Engineer: The target is S-protein homolog 17 from Brassicaceae, possibly one domain of it: MKNLSIFMFVFSLCMFGHVSRARIRIANELKFKKNLWMRCYSKDDVLGPHIIPIGGHFLDYFGTNFWGTTRFMCTLRQGPNYIHYQSFTAFKLFSMEDHGGLWDWRAREDGIYLKKEGNKFIKNPVNMHKVYDWIN

The starting nanobody, numbered sequentially like the target, is: QVQLQESGGGLVQPGGSLRLSCAASGTLNSISQGGWYRQAPGKERELVASIDSTGRTAYAESVEGRFTISRDNVKNTLYLQMNSLKPEDTAMYYCRDFLGGSWGQGTQVTVSS

Predicted complex (target, then binder):
């Protein structure tokens, strides 16, 4: 009986997306004291536009939807008059670990890097690696 | 034409605190997205804190945990709370409205023993 009640409670929370919150982190690791411009959006939210100072970061928490279709698109800009840019999928639910996981993006001089951490139940980390080049 | 007025600077001992204000007047409706810059003698201006239209913030690594940017939408004013001040924080501090691109005239912060 006690185990059944816990199961129904957890199942209910998963159905409404309240068990854990996913996160997007965008860090400015550019050299030469450059600022990082960012804007992201999903179906339900707009993040920014924002300017991330030298060595700073942006961190946002959000719930993932019941159907597993939560997605954030981001544009990052840097350099003189923010001419160098990239637009990309900054978060998308692929697996269970993304429900409450962290997608940790790093803007660097040579491109945009990603490190992923899973949630507290399914770690499945993805080590830091370059995903995109800047468009100049 | 837009006018920004910084205030709240002064002379303070290391470890002290100051609160800077940036009030907008003229044709500027509100400071929805803005930030604080500083410029030490002989150096370029650097962004130290920023805030977006929804109140989300970002800080330079050099001031993280010590400085807090905030906004009062009723007064159309940006603030910078500076705690645990260090001599290297000595600079002219400027606010900026990112949408209008306006600069203020600055307020001097001097941290010395």
């Amino acid at each position: 009986m006690k185990n059944l009640s816990i199961f129904m409670f957890v199942f209910s929370l998963c159905m409404f997306g309240h068990v854990s919150r996913a996160r997007i982190r965008i860090a400015n690791e550019l050299k030469f004291k450059k600022n990082l411009w960012m804007r992201c959006y999903s179906k339900d939210d707009v993040l920014g536009p924002h300017i991330i100072p030298i060595g700073g970061h942006f961190l946002d928490y959000f719930g993932t939807n019941f159907w597993g279709t939560t997605r954030f698109m981001c544009t990052l800009r840097q350099g003189p008059n923010y001419i160098h840019y990239q637009s990309f999928t900054a978060f998308k639910l692929f697996s269970m670990e993304d429900h409450g996981g962290l997608w940790d993006w790093r803007a660097r001089e040579d491109g945009i890097y990603l490190k992923k951490e899973g949630n507290k139940f399914i770690k499945n980390p993805v080590n830091m690696h370059k995903v995109y080049d800047w468009i100049n | 034409q837009v006018q920004l007025q910084e205030s709240g600077g002064g002379l303070v001992q290391p470890g002290g605190s100051l609160r800077l204000s940036c009030a907008a007047s003229g044709t500027l409706n509100s400071i929805s997205q803005g930030g604080w810059y500083r410029q030490a003698p002989g150096k370029e201006r650097e962004l130290v804190a920023s805030i977006d239209s929804t109140g989300r913030t970002a800080y330079a690594e050099s001031v993280e945990g010590r400085f807090t940017i905030s906004r009062d939408n009723v007064k159309n004013t940006l603030y910078l709370q500076m705690n645990s001040l260090k001599p290297e924080d000595t600079a002219m501090y400027y606010c900026r409205d990112f949408l209008g691109g306006s600069w203020g005239q600055g307020t001097q912060v001097t941290v010395s023993s």

Analyst: Structures and outcomes here are all computed, with no laboratory measurement behind them.

Engineer: What does S50N/D52S/R56K/Y59R do in the binder's CDR2? Ser50 hydrogen-bonds to the target's His50 and Ile51 backbone, and Asp52 bonds to and rests against His50. Arg56 lies on target Phe58 and forms a salt bridge with Asp60, while Tyr59 only grazes the target.

Analyst: The calculation strongly disfavors it, finding no reliable binding arrangement. Disturbing both hydrogen-bond partners of target His50 may be costly, but the changes cannot be separated.

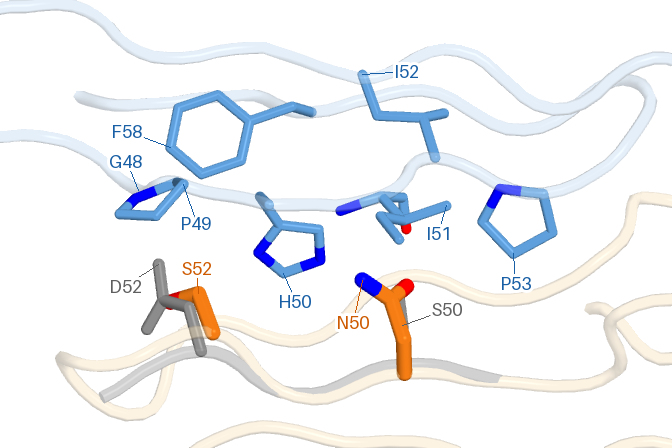
D52S and S50N on the starting pose near target His50 and Ile51, with old side chains gray, new ones orange and target residues blue. Only one of the repeated predictions is pictured each time, with dashes for its possible hydrogen bonds; the discussion ignores those that don't recur across predictions.

Engineer: And Q33V/R56Y? Binder Gln33, in CDR1, sits against target Pro49, and Arg56 pairs with Asp60.

Analyst: It falls far behind the starting design in the prediction, with no settled pose. Tyrosine cannot form that salt bridge, a plausible cause.

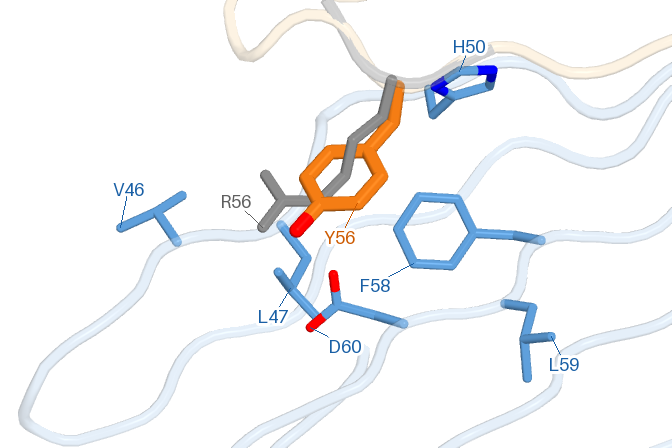
R56Y on the starting pose, near target Phe58 and Asp60.

Engineer: What about I51R/R56G? Binder Ile51 just brushes target His50, while Arg56 contacts Phe58 and Asp60.

Analyst: This variant underperforms badly in silico and yields no dependable complex. Glycine gives up both charge and packing, and an arginine elsewhere apparently cannot compensate.

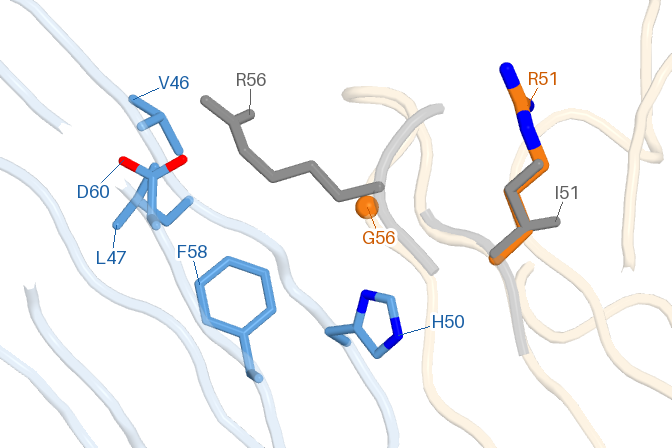
R56G and I51R on the starting pose, near target His50, Phe58 and Asp60.

Engineer: How does S50I/R56N fare? It replaces the binder's serine that bonds to target His50 and Ile51, and the arginine facing Asp60.

Analyst: It is predicted to bind much more weakly, and its placement is uncertain. Isoleucine lacks a hydroxyl and asparagine is short and neutral, so either could be responsible.

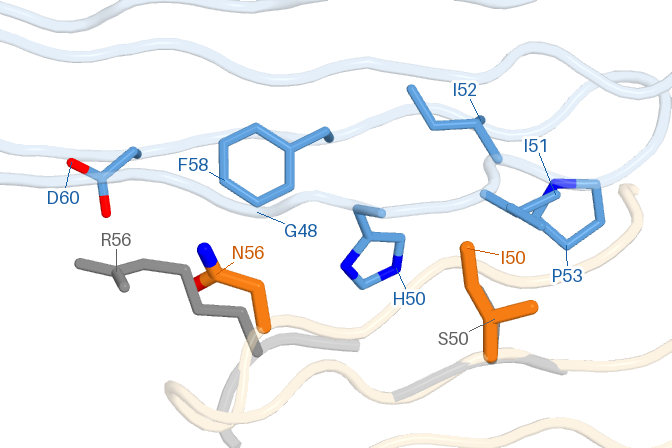
S50I and R56N on the starting pose, near target His50, Ile51 and Asp60.

Engineer: Take A58L/F98Y. Binder Ala58 nestles against target His50 and Ile52, its backbone bonding to His50. Phe98, in CDR3, touches target Ile51.

Analyst: The pair comes out far behind in the prediction, without a credible pose. Leucine may be too bulky for alanine's niche, though tyrosine's added hydroxyl could also matter.

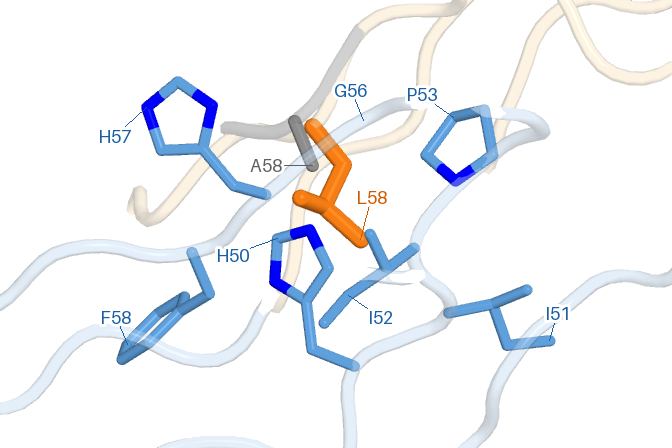
A58L on the starting pose, near target His50 and Ile52.

Engineer: What of D52A/S53K/T57S/A58L? Binder Asp52 and Ala58 both engage target His50. Thr57 skims His50 and His57, and Ser53 makes no lasting contact.

Analyst: It is heavily disfavored by the calculation, and no clear complex emerges. Losing a hydrogen bond to the histidine while crowding it with leucine is one possible explanation.

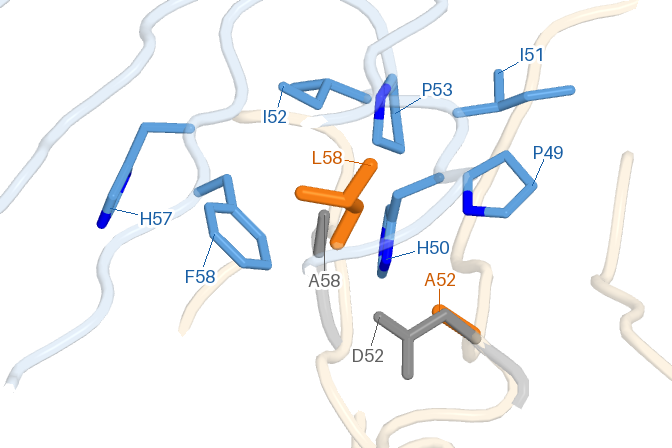
A58L and D52A on the starting pose, around target His50.

Engineer: And N29S/I31N/R56Y/A58S? Binder Asn29 and Ile31 have no regular target partners. Arg56 meets Phe58 and Asp60, and Ala58 meets His50 and Ile52.

Analyst: It greatly underperforms in silico, with the pose unresolved. The missing salt bridge is again a suspect, so this says little about the other changes.

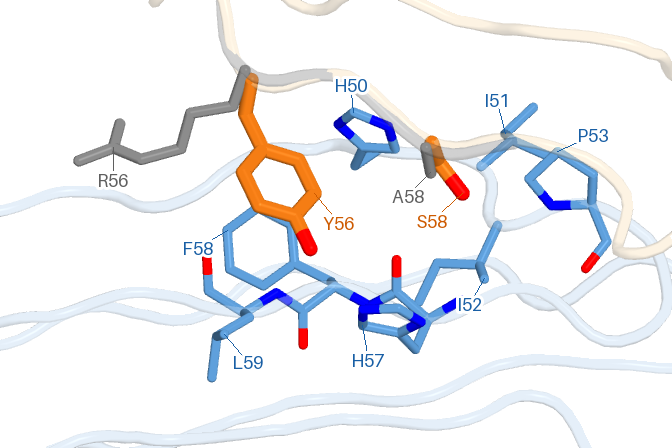
A58S and R56Y on the starting pose, near target His50, Ile52 and Phe58.

Engineer: What happens with R56N/A58G, at the binder's contacts with target Phe58 and Asp60, and with His50 and Ile52?

Analyst: Predicted binding is far weaker, and no trustworthy arrangement appears. Besides the lost charge, glycine removes a packing methyl group and may loosen the backbone.

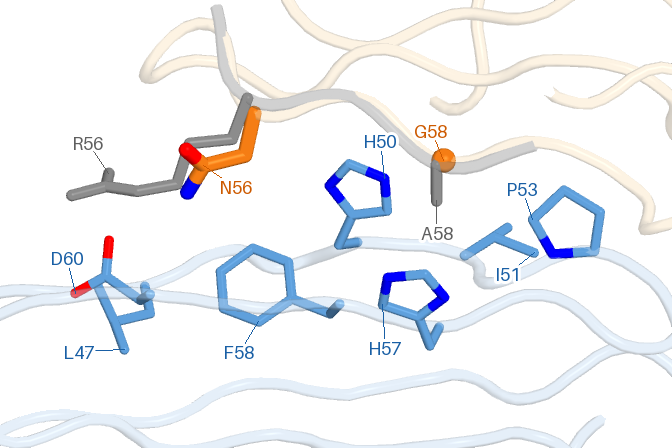
R56N and A58G on the starting pose, near target His50, Phe58 and Asp60.

Engineer: How about S50G/F98V? Binder Ser50 and Phe98 both contact target Ile51, and the serine also bonds to His50.

Analyst: The prediction puts it far behind, with no convincing pose. Both side chains shrink, which probably leaves Ile51 poorly held. The starting design remains the running best.

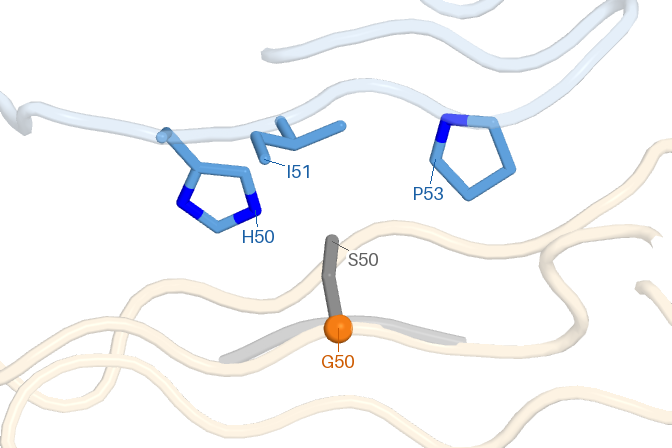
S50G on the starting pose, near target His50, Ile51 and Pro53.

Engineer: Consider Q33I/G34L/T54K/A58S. Binder Gln33 touches target Pro49, and Ala58 touches His50 and Ile52. Gly34 and Thr54 have no consistent contacts.

Analyst: It outperforms the start in silico and becomes the running best. Ile33 spreads across target Pro49, His50 and Ile51, and Lys54 bonds to the Val46 backbone. Ser58 keeps alanine's packing and hydrogen-bonds to His50 and the His57 backbone, while Leu34 makes no stable contact. Binder Phe98 gains target Trp37 and Tyr82, though Asp52 lets go of His50. Broader hydrophobic cover and new hydrogen bonds probably help, but no single change can take the credit.

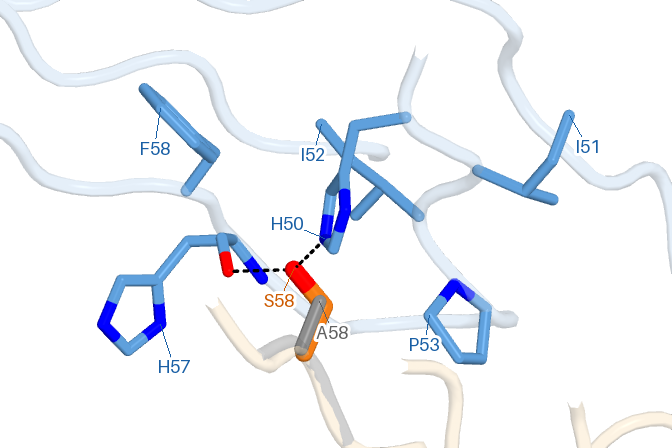
A58S with target His50, Ile52 and His57.

Engineer: From there, what does S32G/S50A/R56Y/S58M do? Binder Ser32 grazes target Pro49, Ser50 bonds to the Ile51 backbone, Arg56 pairs with Asp60, and Ser58 bonds to His50 and His57.

Analyst: The calculation strongly disfavors it and cannot place it reliably. Two bonding hydroxyls and the positive charge vanish together, and methionine may crowd the site.

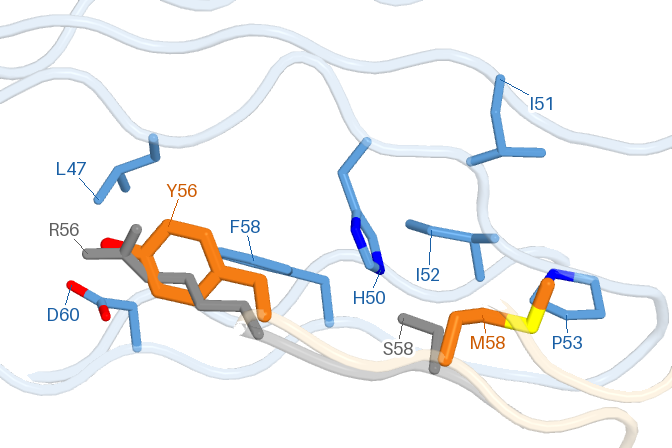
S58M and R56Y on the running best's pose, near target His50, Phe58 and Asp60.

Engineer: And G55R/R56K? Binder Gly55 has no persistent contact, while Arg56 still meets target Phe58 and Asp60.

Analyst: This variant is predicted to bind much more tightly and takes over as the running best. Lys56 retains both contacts and adds a hydrogen bond to the target's Leu59 backbone. Binder Asp52 regains its bond to His50, while Arg55 finds no steady partner. Lysine may fit better here, although Arg55 could act indirectly. The first variant also carried R56K, so its companions there were the likelier problem.

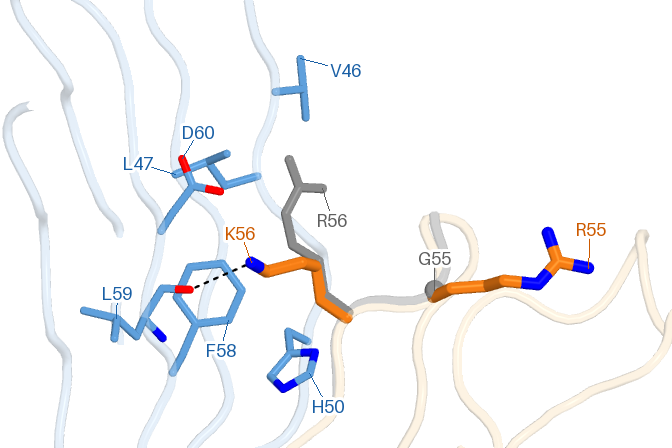
R56K and G55R near target Phe58, Leu59 and Asp60.

Engineer: What about G100R/G101D in the binder's CDR3? Neither glycine holds a contact with the target.

Analyst: It comes out ahead in the prediction and is carried forward. Neither new residue engages the target consistently. Binder Tyr37 gains a hydrogen bond to target Asn35, while Phe98 loses Trp37 and Tyr82. Replacing the glycines may reshape the loop, but the contacts do not clearly explain the gain.

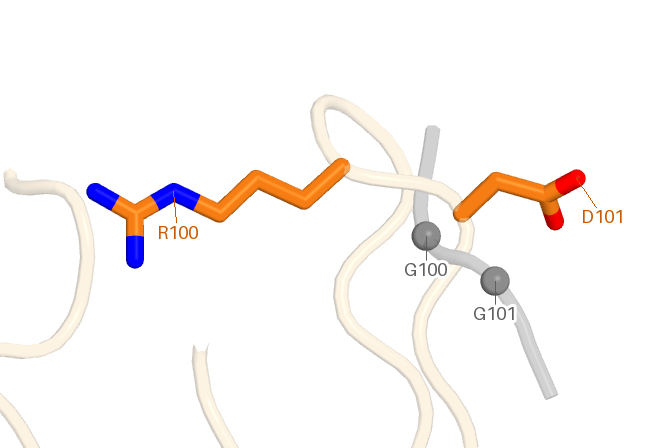
G100R and G101D, with no target residue close enough to draw.

Engineer: How does D52W/T57S fare? Binder Asp52 bonds to and lies against target His50, and Thr57 lightly touches His50 and His57.

Analyst: It underperforms the running best by a wide margin in silico. Trp52 lies against target Leu47, Gly48 and His50, but the hydrogen bond to His50 is gone. Ser57 touches as lightly as threonine did. Binder Tyr37 loses its bond to Asn35, and Lys54 loses one it had come to make with the Gly48 backbone. The bulky ring probably disturbs this polar network, though it is not tested alone.

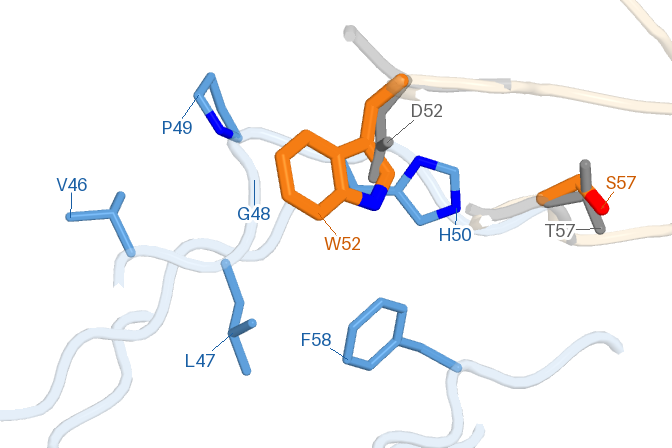
D52W and T57S near target Leu47, Gly48 and His50.

Engineer: And I31T/S32A/S53G/L99D? None of these binder residues keeps a target contact in the running best.

Analyst: It comes out about level in the prediction, so it is not kept. The replacements also stay clear of steady contact, suggesting that these positions are tolerant.

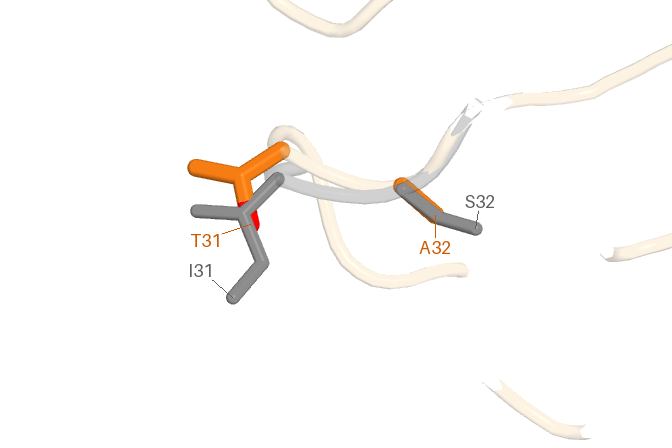
I31T and S32A, with no target residue close enough to draw.

Engineer: Which design is best overall?

Analyst: The one combining Q33I/G34L/T54K/A58S, G55R/R56K and G100R/G101D. It is predicted to bind much more tightly than the start, with a confidently modelled interface: QVQLQESGGGLVQPGGSLRLSCAASGTLNSISILGWYRQAPGKERELVASIDSKRKTSYAESVEGRFTISRDNVKNTLYLQMNSLKPEDTAMYYCRDFLRDSWGQGTQVTVSS

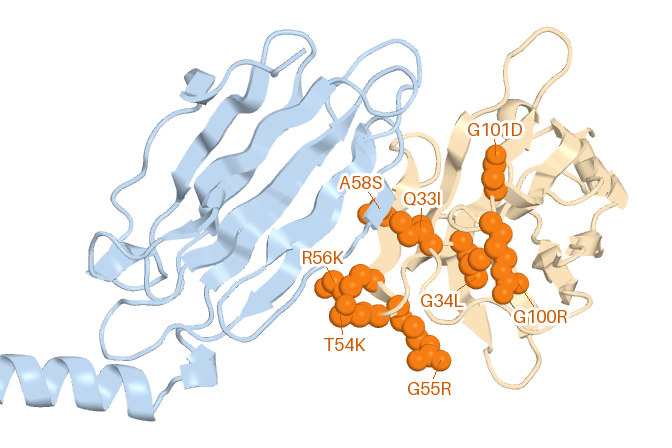
The final complex, with the target pale blue, the binder pale orange and side chains that differ from the start as orange spheres.

Engineer: So what does this target want from a binder?

Analyst: The predictions favor a CDR2 that fits closely along the target's strands around His50 and Phe58. That means small polar residues, Ser50, Asp52 and Ser58, bonding to target His50 and the nearby backbone. It also means a long, positive side chain at binder position 56 facing Asp60, with lysine in the best design.

Binder Ile33 and Phe98 supply hydrophobic cover over the target's Pro49 to Ile51 stretch, and Lys54 reaches the Gly48 backbone. The framework contributes too: Tyr37 bonds to target Asn35, Glu46 pairs with Lys33, Leu47 rests on Asn35 and Pro53, and Glu61 makes a backbone bond with Ile54.

The predictions argue against a neutral residue at binder position 56, replacing Ser50, Asp52 or Phe98, and either bulk or glycine at 58. Since changes always come in groups, each of these preferences remains an inference.